Side-chain replacements in an antibody Fv directed at bacterial ribosomal protein uS8

The site on the small ribosomal subunit protein uS8 posed a mixed chemical problem. Lysines and arginines lay beside hydrophobic side chains across strands, loops and a neighbouring helix, so a binder had to cover nonpolar surface without leaving charged or polar groups buried and unpaired.

Target sequence: MVTHSDPISDLLIRIKNAGNRSHSSTRIPHFNFGEDILKVLASEGWINGYETIGEKHPGKFLVVSLKYTISDSGDRIPLIQNLKRVSKPSRRVYLKRDEVKRVINGLGTGLISTSQGLLPDREAKKKGLGGEYVAVII

Starting Fv: VH: EVQLVESGGGLVQPGGSLRLSCAASGFSILMDEIHWVRQAPGKGLEWVASILDVIGLTSYADSVKGRFTISADTSKNTAYLQMNSLRAEDTAVYYCARDADSPLPLDYFAYWGQGTLVTVSS VL: DIQMTQSPSSLSASVGDRVTITCRASQSIGDDLAWYQQKPGKAPKLLIYSASTLQSGVPSRFSGSRSGTDFTLTISSLQPEDFATYYCQQHDYPPITFGQGTKVEIK

Co-folded model of the target and the binder:
Amino acid sequence: MVTHSDPISDLLIRIKNAGNRSHSSTRIPHFNFGEDILKVLASEGWINGYETIGEKHPGKFLVVSLKYTISDSGDRIPLIQNLKRVSKPSRRVYLKRDEVKRVINGLGTGLISTSQGLLPDREAKKKGLGGEYVAVII
Amino acid sequence: EVQLVESGGGLVQPGGSLRLSCAASGFSILMDEIHWVRQAPGKGLEWVASILDVIGLTSYADSVKGRFTISADTSKNTAYLQMNSLRAEDTAVYYCARDADSPLPLDYFAYWGQGTLVTVSS
Amino acid sequence: DIQMTQSPSSLSASVGDRVTITCRASQSIGDDLAWYQQKPGKAPKLLIYSASTLQSGVPSRFSGSRSGTDFTLTISSLQPEDFATYYCQQHDYPPITFGQGTKVEIK
């Protein structure tokens, strides 16, 4: 498949695929905004954490530790059920401060790029900040 | 297996209203964009509207803005198209459609319903 | 809006013929073009996306290509089941737009 460069979508897809295959971790080529995304995912409790490997590009990576729960039948279920890129290179999505709403009453997380950096929807709403709607996690 | 089933089409007078339904199965409409695409008899395809329900994001073609409203009820896994102030040029088969199973978010449609006919005539 | 102009509007061909259908975009859309097949009374069926990528389950006799803003759908050896109308669709920039269609008839 020939795809356009979209490192944010690539990061989201790698996390989703690794969770679906029950991997303990996945690696992503490092980029600054990618690290910002992972910080929010960790602070919101969606992943166990991340670490940076390598000191210099192109060998610098983010290694994401995925989080799972155990179903009633004993199956390992990824905590992240789904992720979706919202604002796409071909169609950007911006919200005004009064348009920011909680995802599924707080059971999900929206990632909003604001003047104060990348924030989860709960913090953006609390601070009265709008911005670019990057992705949604549930 | 992914399925989309439209219903609610019929005959309506100009200025009237009609609500179409798109019942989905095999996936949740919460996180996948649902689109409406219409085709006038003997004519080509025209995109009408889309929704990403999880964040309430909607988009409309200029030809239907202010007259049509797309919505979803995730508990019923069903999307809706409320069509008001209908005109003769709204006569078409209305399809609901979903993006392909792509690793990247692209706007092309691998899944289509069977369509429902809306006829706007006196 | 990005206008998609298909040619020809219709054609007739024999089983085994090589058939080409062209779609021109009114501005650059990169490779963000899909091709659909539609048979009478049925919904469209996705054949090709991203200009040249074959959808799963589609026969290999279908192929797509791009030269600038001109896109081509090729059927290398036309089969009886390929009687249909074919549409291109750009997926680069909102709103989504389709070509007007090309009807392929089998002699």

Binder residues carry the prefix H: (heavy chain) or L: (light chain), and target residues carry none. Numbering is sequential along each chain. Each candidate was made from, and compared with, the best design so far, termed the incumbent. All structures and outcomes were predicted rather than measured, and real binding may differ.

(1) H:P105R replaced a CDR-H3 proline that rested against R85 and K88. With arginine in place, the binder was predicted to bind better, and it became the incumbent. The new side chain hydrogen-bonded to the V86 backbone, its main chain bonded to K88, and nearby H:P103 gained contact with L12 and L83. Arginine supplies hydrogen-bond donors that proline lacks, which probably outweighed its proximity to the like-charged R91.

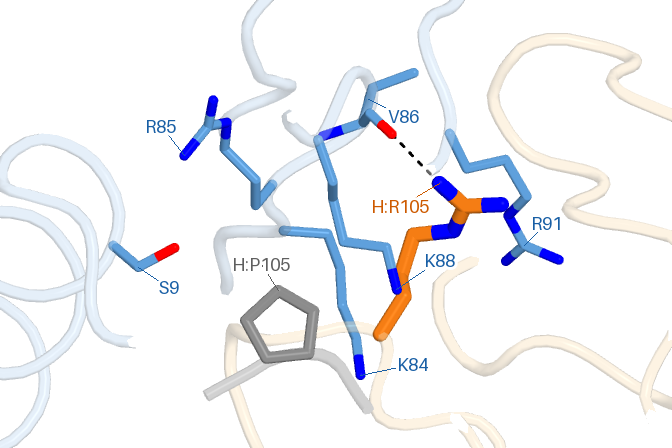
H:P105R beside R85, V86, K88 and R91, with the old side chain in gray, the new one in orange and target residues in blue. In every panel, a dashed line is a polar contact in that particular model; the text counts only contacts that most of the models share.

(2) H:L106N/L:P94L changed a CDR-H3 leucine with no lasting target contact and a CDR-L3 proline lying against R91. Computationally, this candidate bound favorably compared with the incumbent, and both replacements were kept. H:N106 grazed K88, while L:L94 stayed against R91. Leucine may have fitted the arginine's aliphatic stem better, but the contacts did not clearly explain the gain.

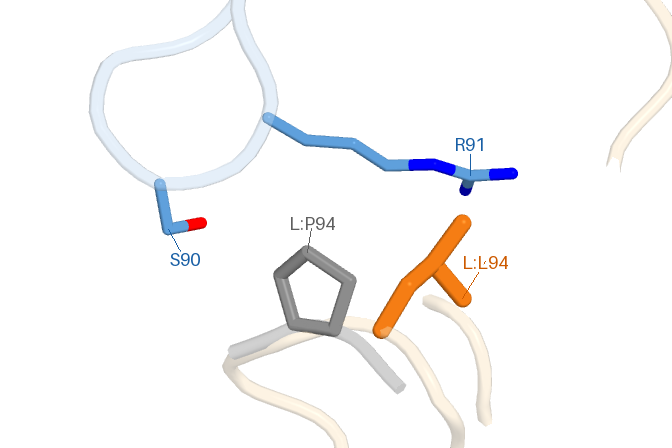
L:P94L with S90 and R91.

(3) H:M31Y/H:L104W replaced a CDR-H1 methionine touching N82, L83, V136 and I138, and a CDR-H3 leucine touching S9 and I13 on the helix. The binder was expected to bind far less tightly, and the incumbent stood. H:Y31 retained only I138 and H:W104 only I13, while H:P103 lost L12, K16 and L83. Rigid rings may have fitted poorly where aliphatic chains had nestled, although neither replacement was isolated.

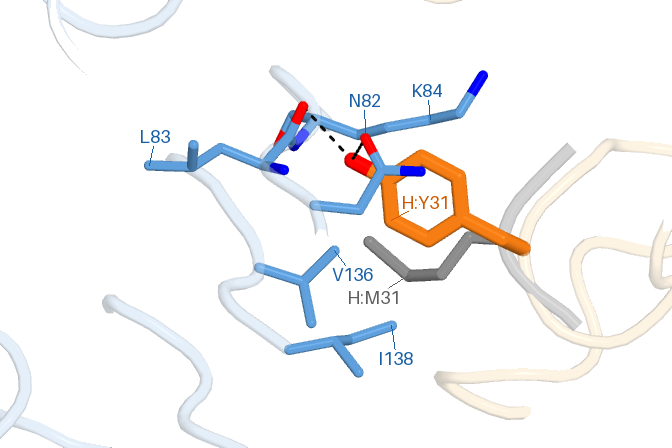
H:M31Y with N82, L83, K84, V136 and I138.

(4) H:L104W/L:Y93F altered the same leucine, which touched S9 and I13, along with a CDR-L3 tyrosine that covered S90. With these in place, predicted binding was worse, and the candidate was dropped. H:W104 touched only S9, L:F93 scarcely reached S90, and H:P103 again lost L12, K16 and L83. That recurring loss suggested that tryptophan crowded the loop at the helix.

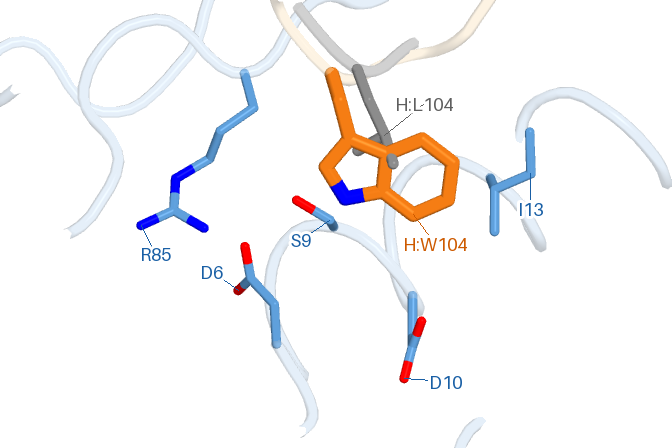
H:L104W with D6, S9, D10, I13 and R85.

(5) H:I55P/L:L94G replaced a CDR-H2 isoleucine seated on V86, Y133 and V136, and the leucine against R91. Computed binding compared very unfavorably with that of the incumbent, which was retained. H:P55 lost V136, and L:G94 only brushed S90 and R91. Both replacements removed hydrophobic surface and changed backbone flexibility, so either could have caused the decline.

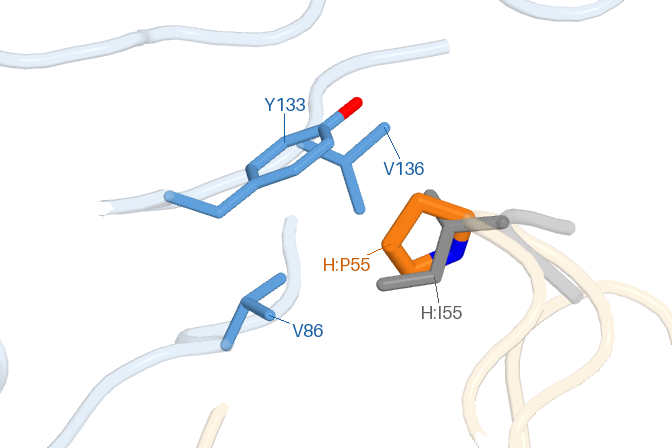
H:I55P with V86, Y133 and V136.

(6) L:Y93P exchanged only the tyrosine covering S90. The binder was expected to bind about as tightly, and the incumbent stayed. Proline made marginal contact with S90, and L:D92 lost its backbone hydrogen bond to that serine, while H:M31 gained contact with K84. The tyrosine therefore appeared to contribute little, pointing to tryptophan as the likelier liability in candidate 4.

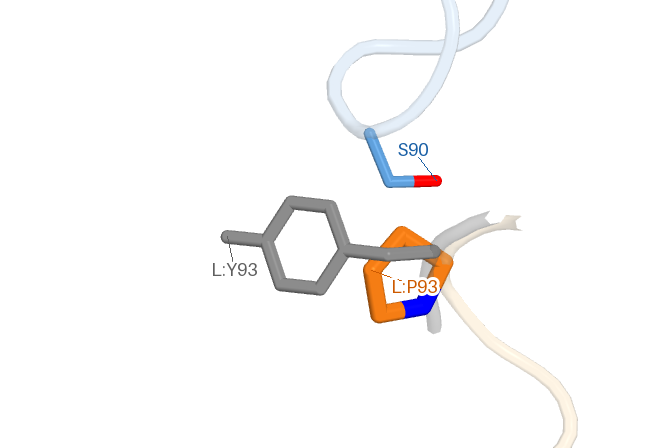
L:Y93P with S90.

(7) H:V54T/H:R105D changed a CDR-H2 valine touching I104 and V136, and the arginine that lay along K84, R85 and V86. With this pair, the binder was predicted to bind much worse and was discarded. H:D105 formed a salt bridge with K88 but gave up the V86 backbone bond, and H:T54 lost I104. Complementary charge apparently could not offset the shorter reach at H:105, the added polarity at H:54, or both.

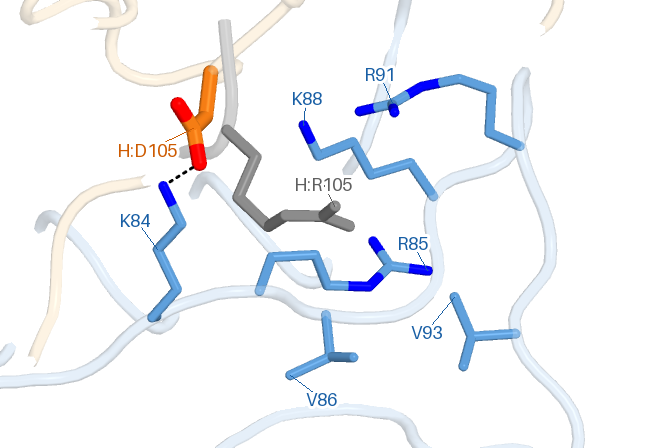
H:R105D with K84, R85, V86, K88 and R91.

(8) H:D32Q/H:A110E replaced a CDR-H1 aspartate salt-bridged to K84 and a CDR-H3 alanine without persistent target contact. In the computation, this candidate compared favorably with the incumbent and succeeded it. H:Q32 only skimmed N82 and K84, and H:E110 remained unengaged. New hydrogen bonds involving backbone linked H:L104 to K88, H:R105 to R85 and L:D92 to R91, whereas the salt bridges from H:E33 to R91 and H:D107 to K88 disappeared. The benefit may have come indirectly, through a resettling of the loops, and could not be assigned to either replacement.

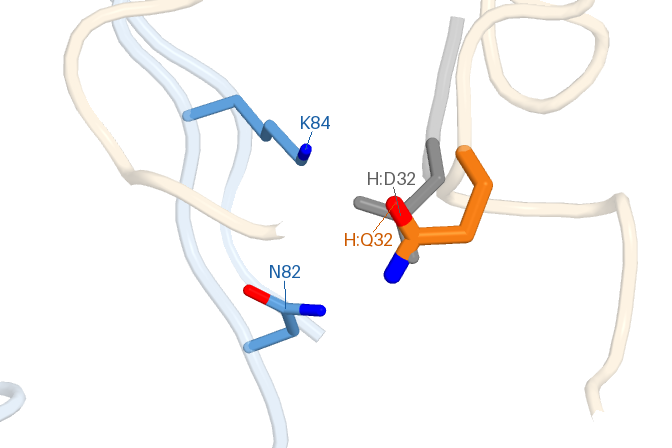
H:D32Q with N82 and K84.

(9) H:L30F/H:R105F replaced a CDR-H1 leucine touching I104 and the arginine bonded to the backbone of R85 and V86. Much weaker binding was expected, and neither replacement was kept. H:F30 still met I104, but H:F105 held no stable contact with the target. Loss of the arginine's hydrogen bonds, which a phenyl ring cannot reproduce, seemed the likelier cause, although H:F30 may have contributed.

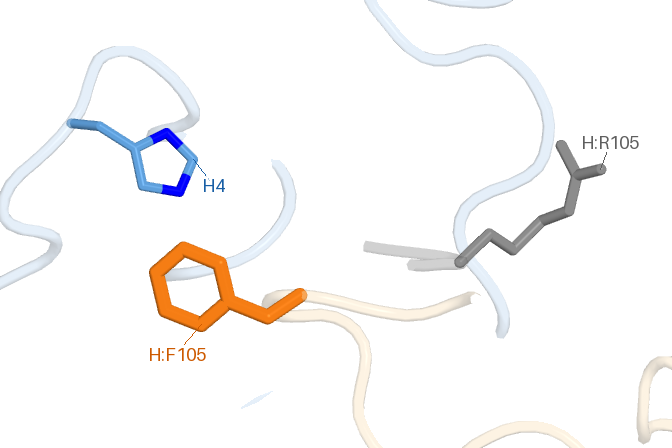
H:R105F with target residue H4, the old binder superposed on the new pose.

(10) H:L30G/H:D101T removed the leucine side chain at I104 and changed a CDR-H3 aspartate in light contact with N82 and K84. With both in place, modelled binding was worse, and the incumbent remained. Neither new residue engaged the target, and H:R105 lost its bond to the R85 backbone. Reduced packing, a looser CDR-H1 or the removal of negative charge near K84 could each have been responsible.

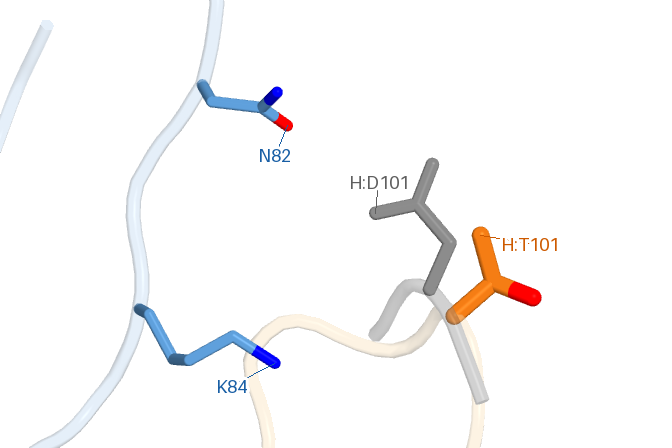
H:D101T with N82 and K84.

(11) H:L52F/H:D53P changed adjacent CDR-H2 residues, neither of which consistently touched the target in the incumbent. Computed binding compared favorably, and this candidate became the incumbent. H:F52 lay against K84 and V136, while H:P53 made no regular contact. The larger ring plausibly filled space beside the valine and the lysine's stem, and proline may have stiffened the loop, but their effects were not separated.

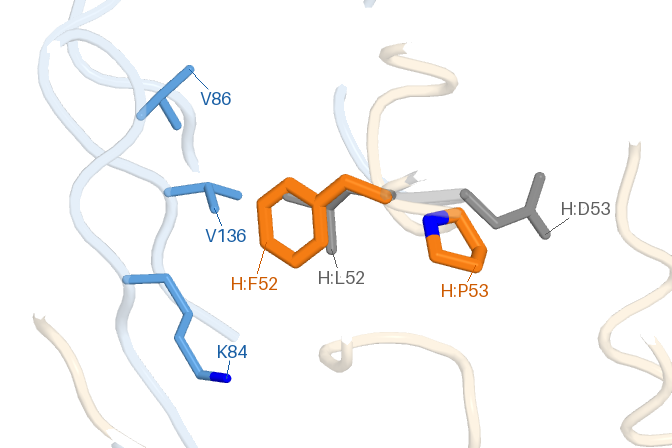
H:L52F/H:D53P with K84, V86 and V136.

(12) H:P103D/H:R105Y replaced a proline that touched L12, I13 and K16 and shared a main-chain hydrogen bond with R85, together with the arginine bonded to R85 and V86. The binder was expected to bind far less tightly and was set aside. H:D103 barely reached I13, and H:Y105 lay instead against target residues H4, D6, K88 and P89. Salt bridges gained elsewhere did not compensate. A carboxylate probably suited the nonpolar helix face poorly, and tyrosine did not reproduce the arginine's hold on the target backbone.

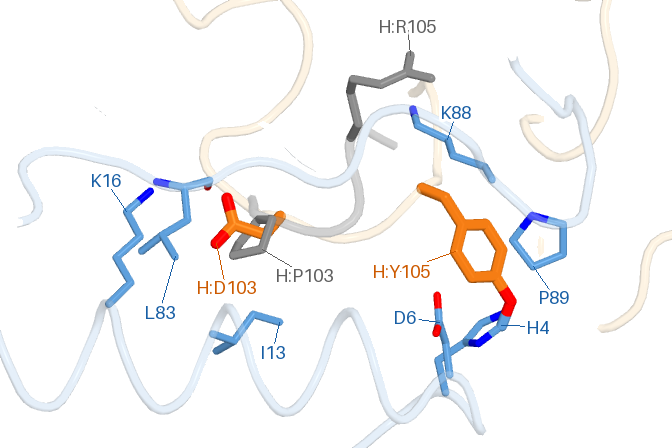
H:P103D/H:R105Y with target residues H4, D6, I13, K16, K88 and P89, the old binder superposed on the new pose.

(13) H:F52Y/H:A100Q added a hydroxyl to the ring against K84 and V136, and enlarged a CDR-H3 alanine that grazed K84. With these replacements, the binder was predicted to bind worse, and the incumbent stood. Both positions kept their contacts, but H:L104 lost its contact with S9 and its backbone bond to K88, and a salt bridge to K84 passed from H:D101 to H:D99. Either the hydroxyl or the longer glutamine may have disturbed a close fit around K84.

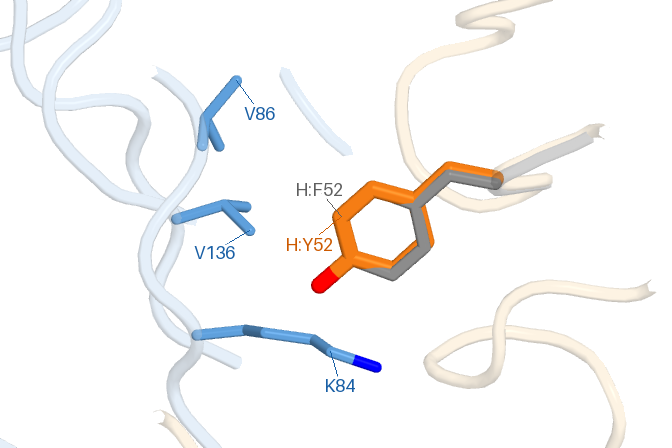
H:F52Y with K84, V86 and V136.

(14) H:F52A/L:L94Y removed the ring against K84 and V136 and replaced the leucine at R91. Computationally, the candidate bound very unfavorably compared with the incumbent and was rejected. The binder shifted on the target, H:A52 hardly touched K84, and H:V54 and H:I55 lost I104 and V136, respectively. L:Y94 gained hydrogen bonds to S90 and R91. Removing the phenyl ring may have unseated CDR-H2, or the bulky tyrosine may have forced the shift.

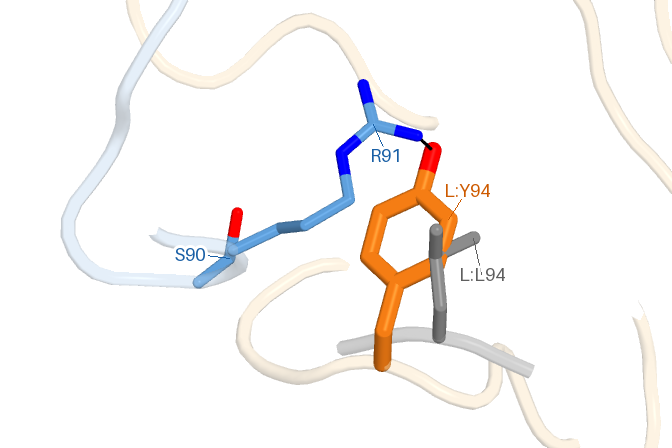
L:L94Y with S90 and R91.

The best design overall was candidate 11, which carried H:D32Q/H:L52F/H:D53P/H:P105R/H:L106N/H:A110E/L:P94L. It was predicted to bind far better than the starting Fv, and its interface was modelled with confidence.

Final Fv: VH: EVQLVESGGGLVQPGGSLRLSCAASGFSILMQEIHWVRQAPGKGLEWVASIFPVIGLTSYADSVKGRFTISADTSKNTAYLQMNSLRAEDTAVYYCARDADSPLRNDYFEYWGQGTLVTVSS VL: DIQMTQSPSSLSASVGDRVTITCRASQSIGDDLAWYQQKPGKAPKLLIYSASTLQSGVPSRFSGSRSGTDFTLTISSLQPEDFATYYCQQHDYLPITFGQGTKVEIK

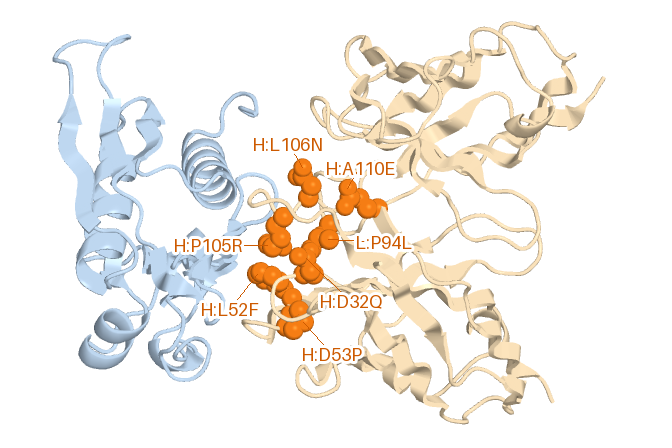
The final complex, with the target in pale blue, the binder in pale orange and side chains that differ from the start as orange spheres.

Taken together, the predictions favored close hydrophobic packing combined with backbone hydrogen bonding from K84 to R91. The clearest preference, and the only gain isolated by a single replacement, was for arginine at H:105, a long donor that reached the backbone of R85 and V86. The other preferences rested on paired replacements. The patch around V136 favored flexible methionine at H:31, phenylalanine at H:52 and branched aliphatic residues at H:54 and H:55. The helix favored proline at H:103 and leucine at H:104. In the light chain, leucine at L:94 suited R91, whereas L:93 tolerated proline in place of its aromatic ring.

H:D101 and H:D107 paired with K84 and R91 in the final model, but extra salt bridges were no reliable guide to better predicted binding on this basic surface. The predictions disfavored candidates with large aromatics at H:31 or H:104, aspartate at H:103, an acidic or aromatic residue at H:105, added polarity at H:52 or H:54, or reduced side chains at H:30, H:52 or H:55.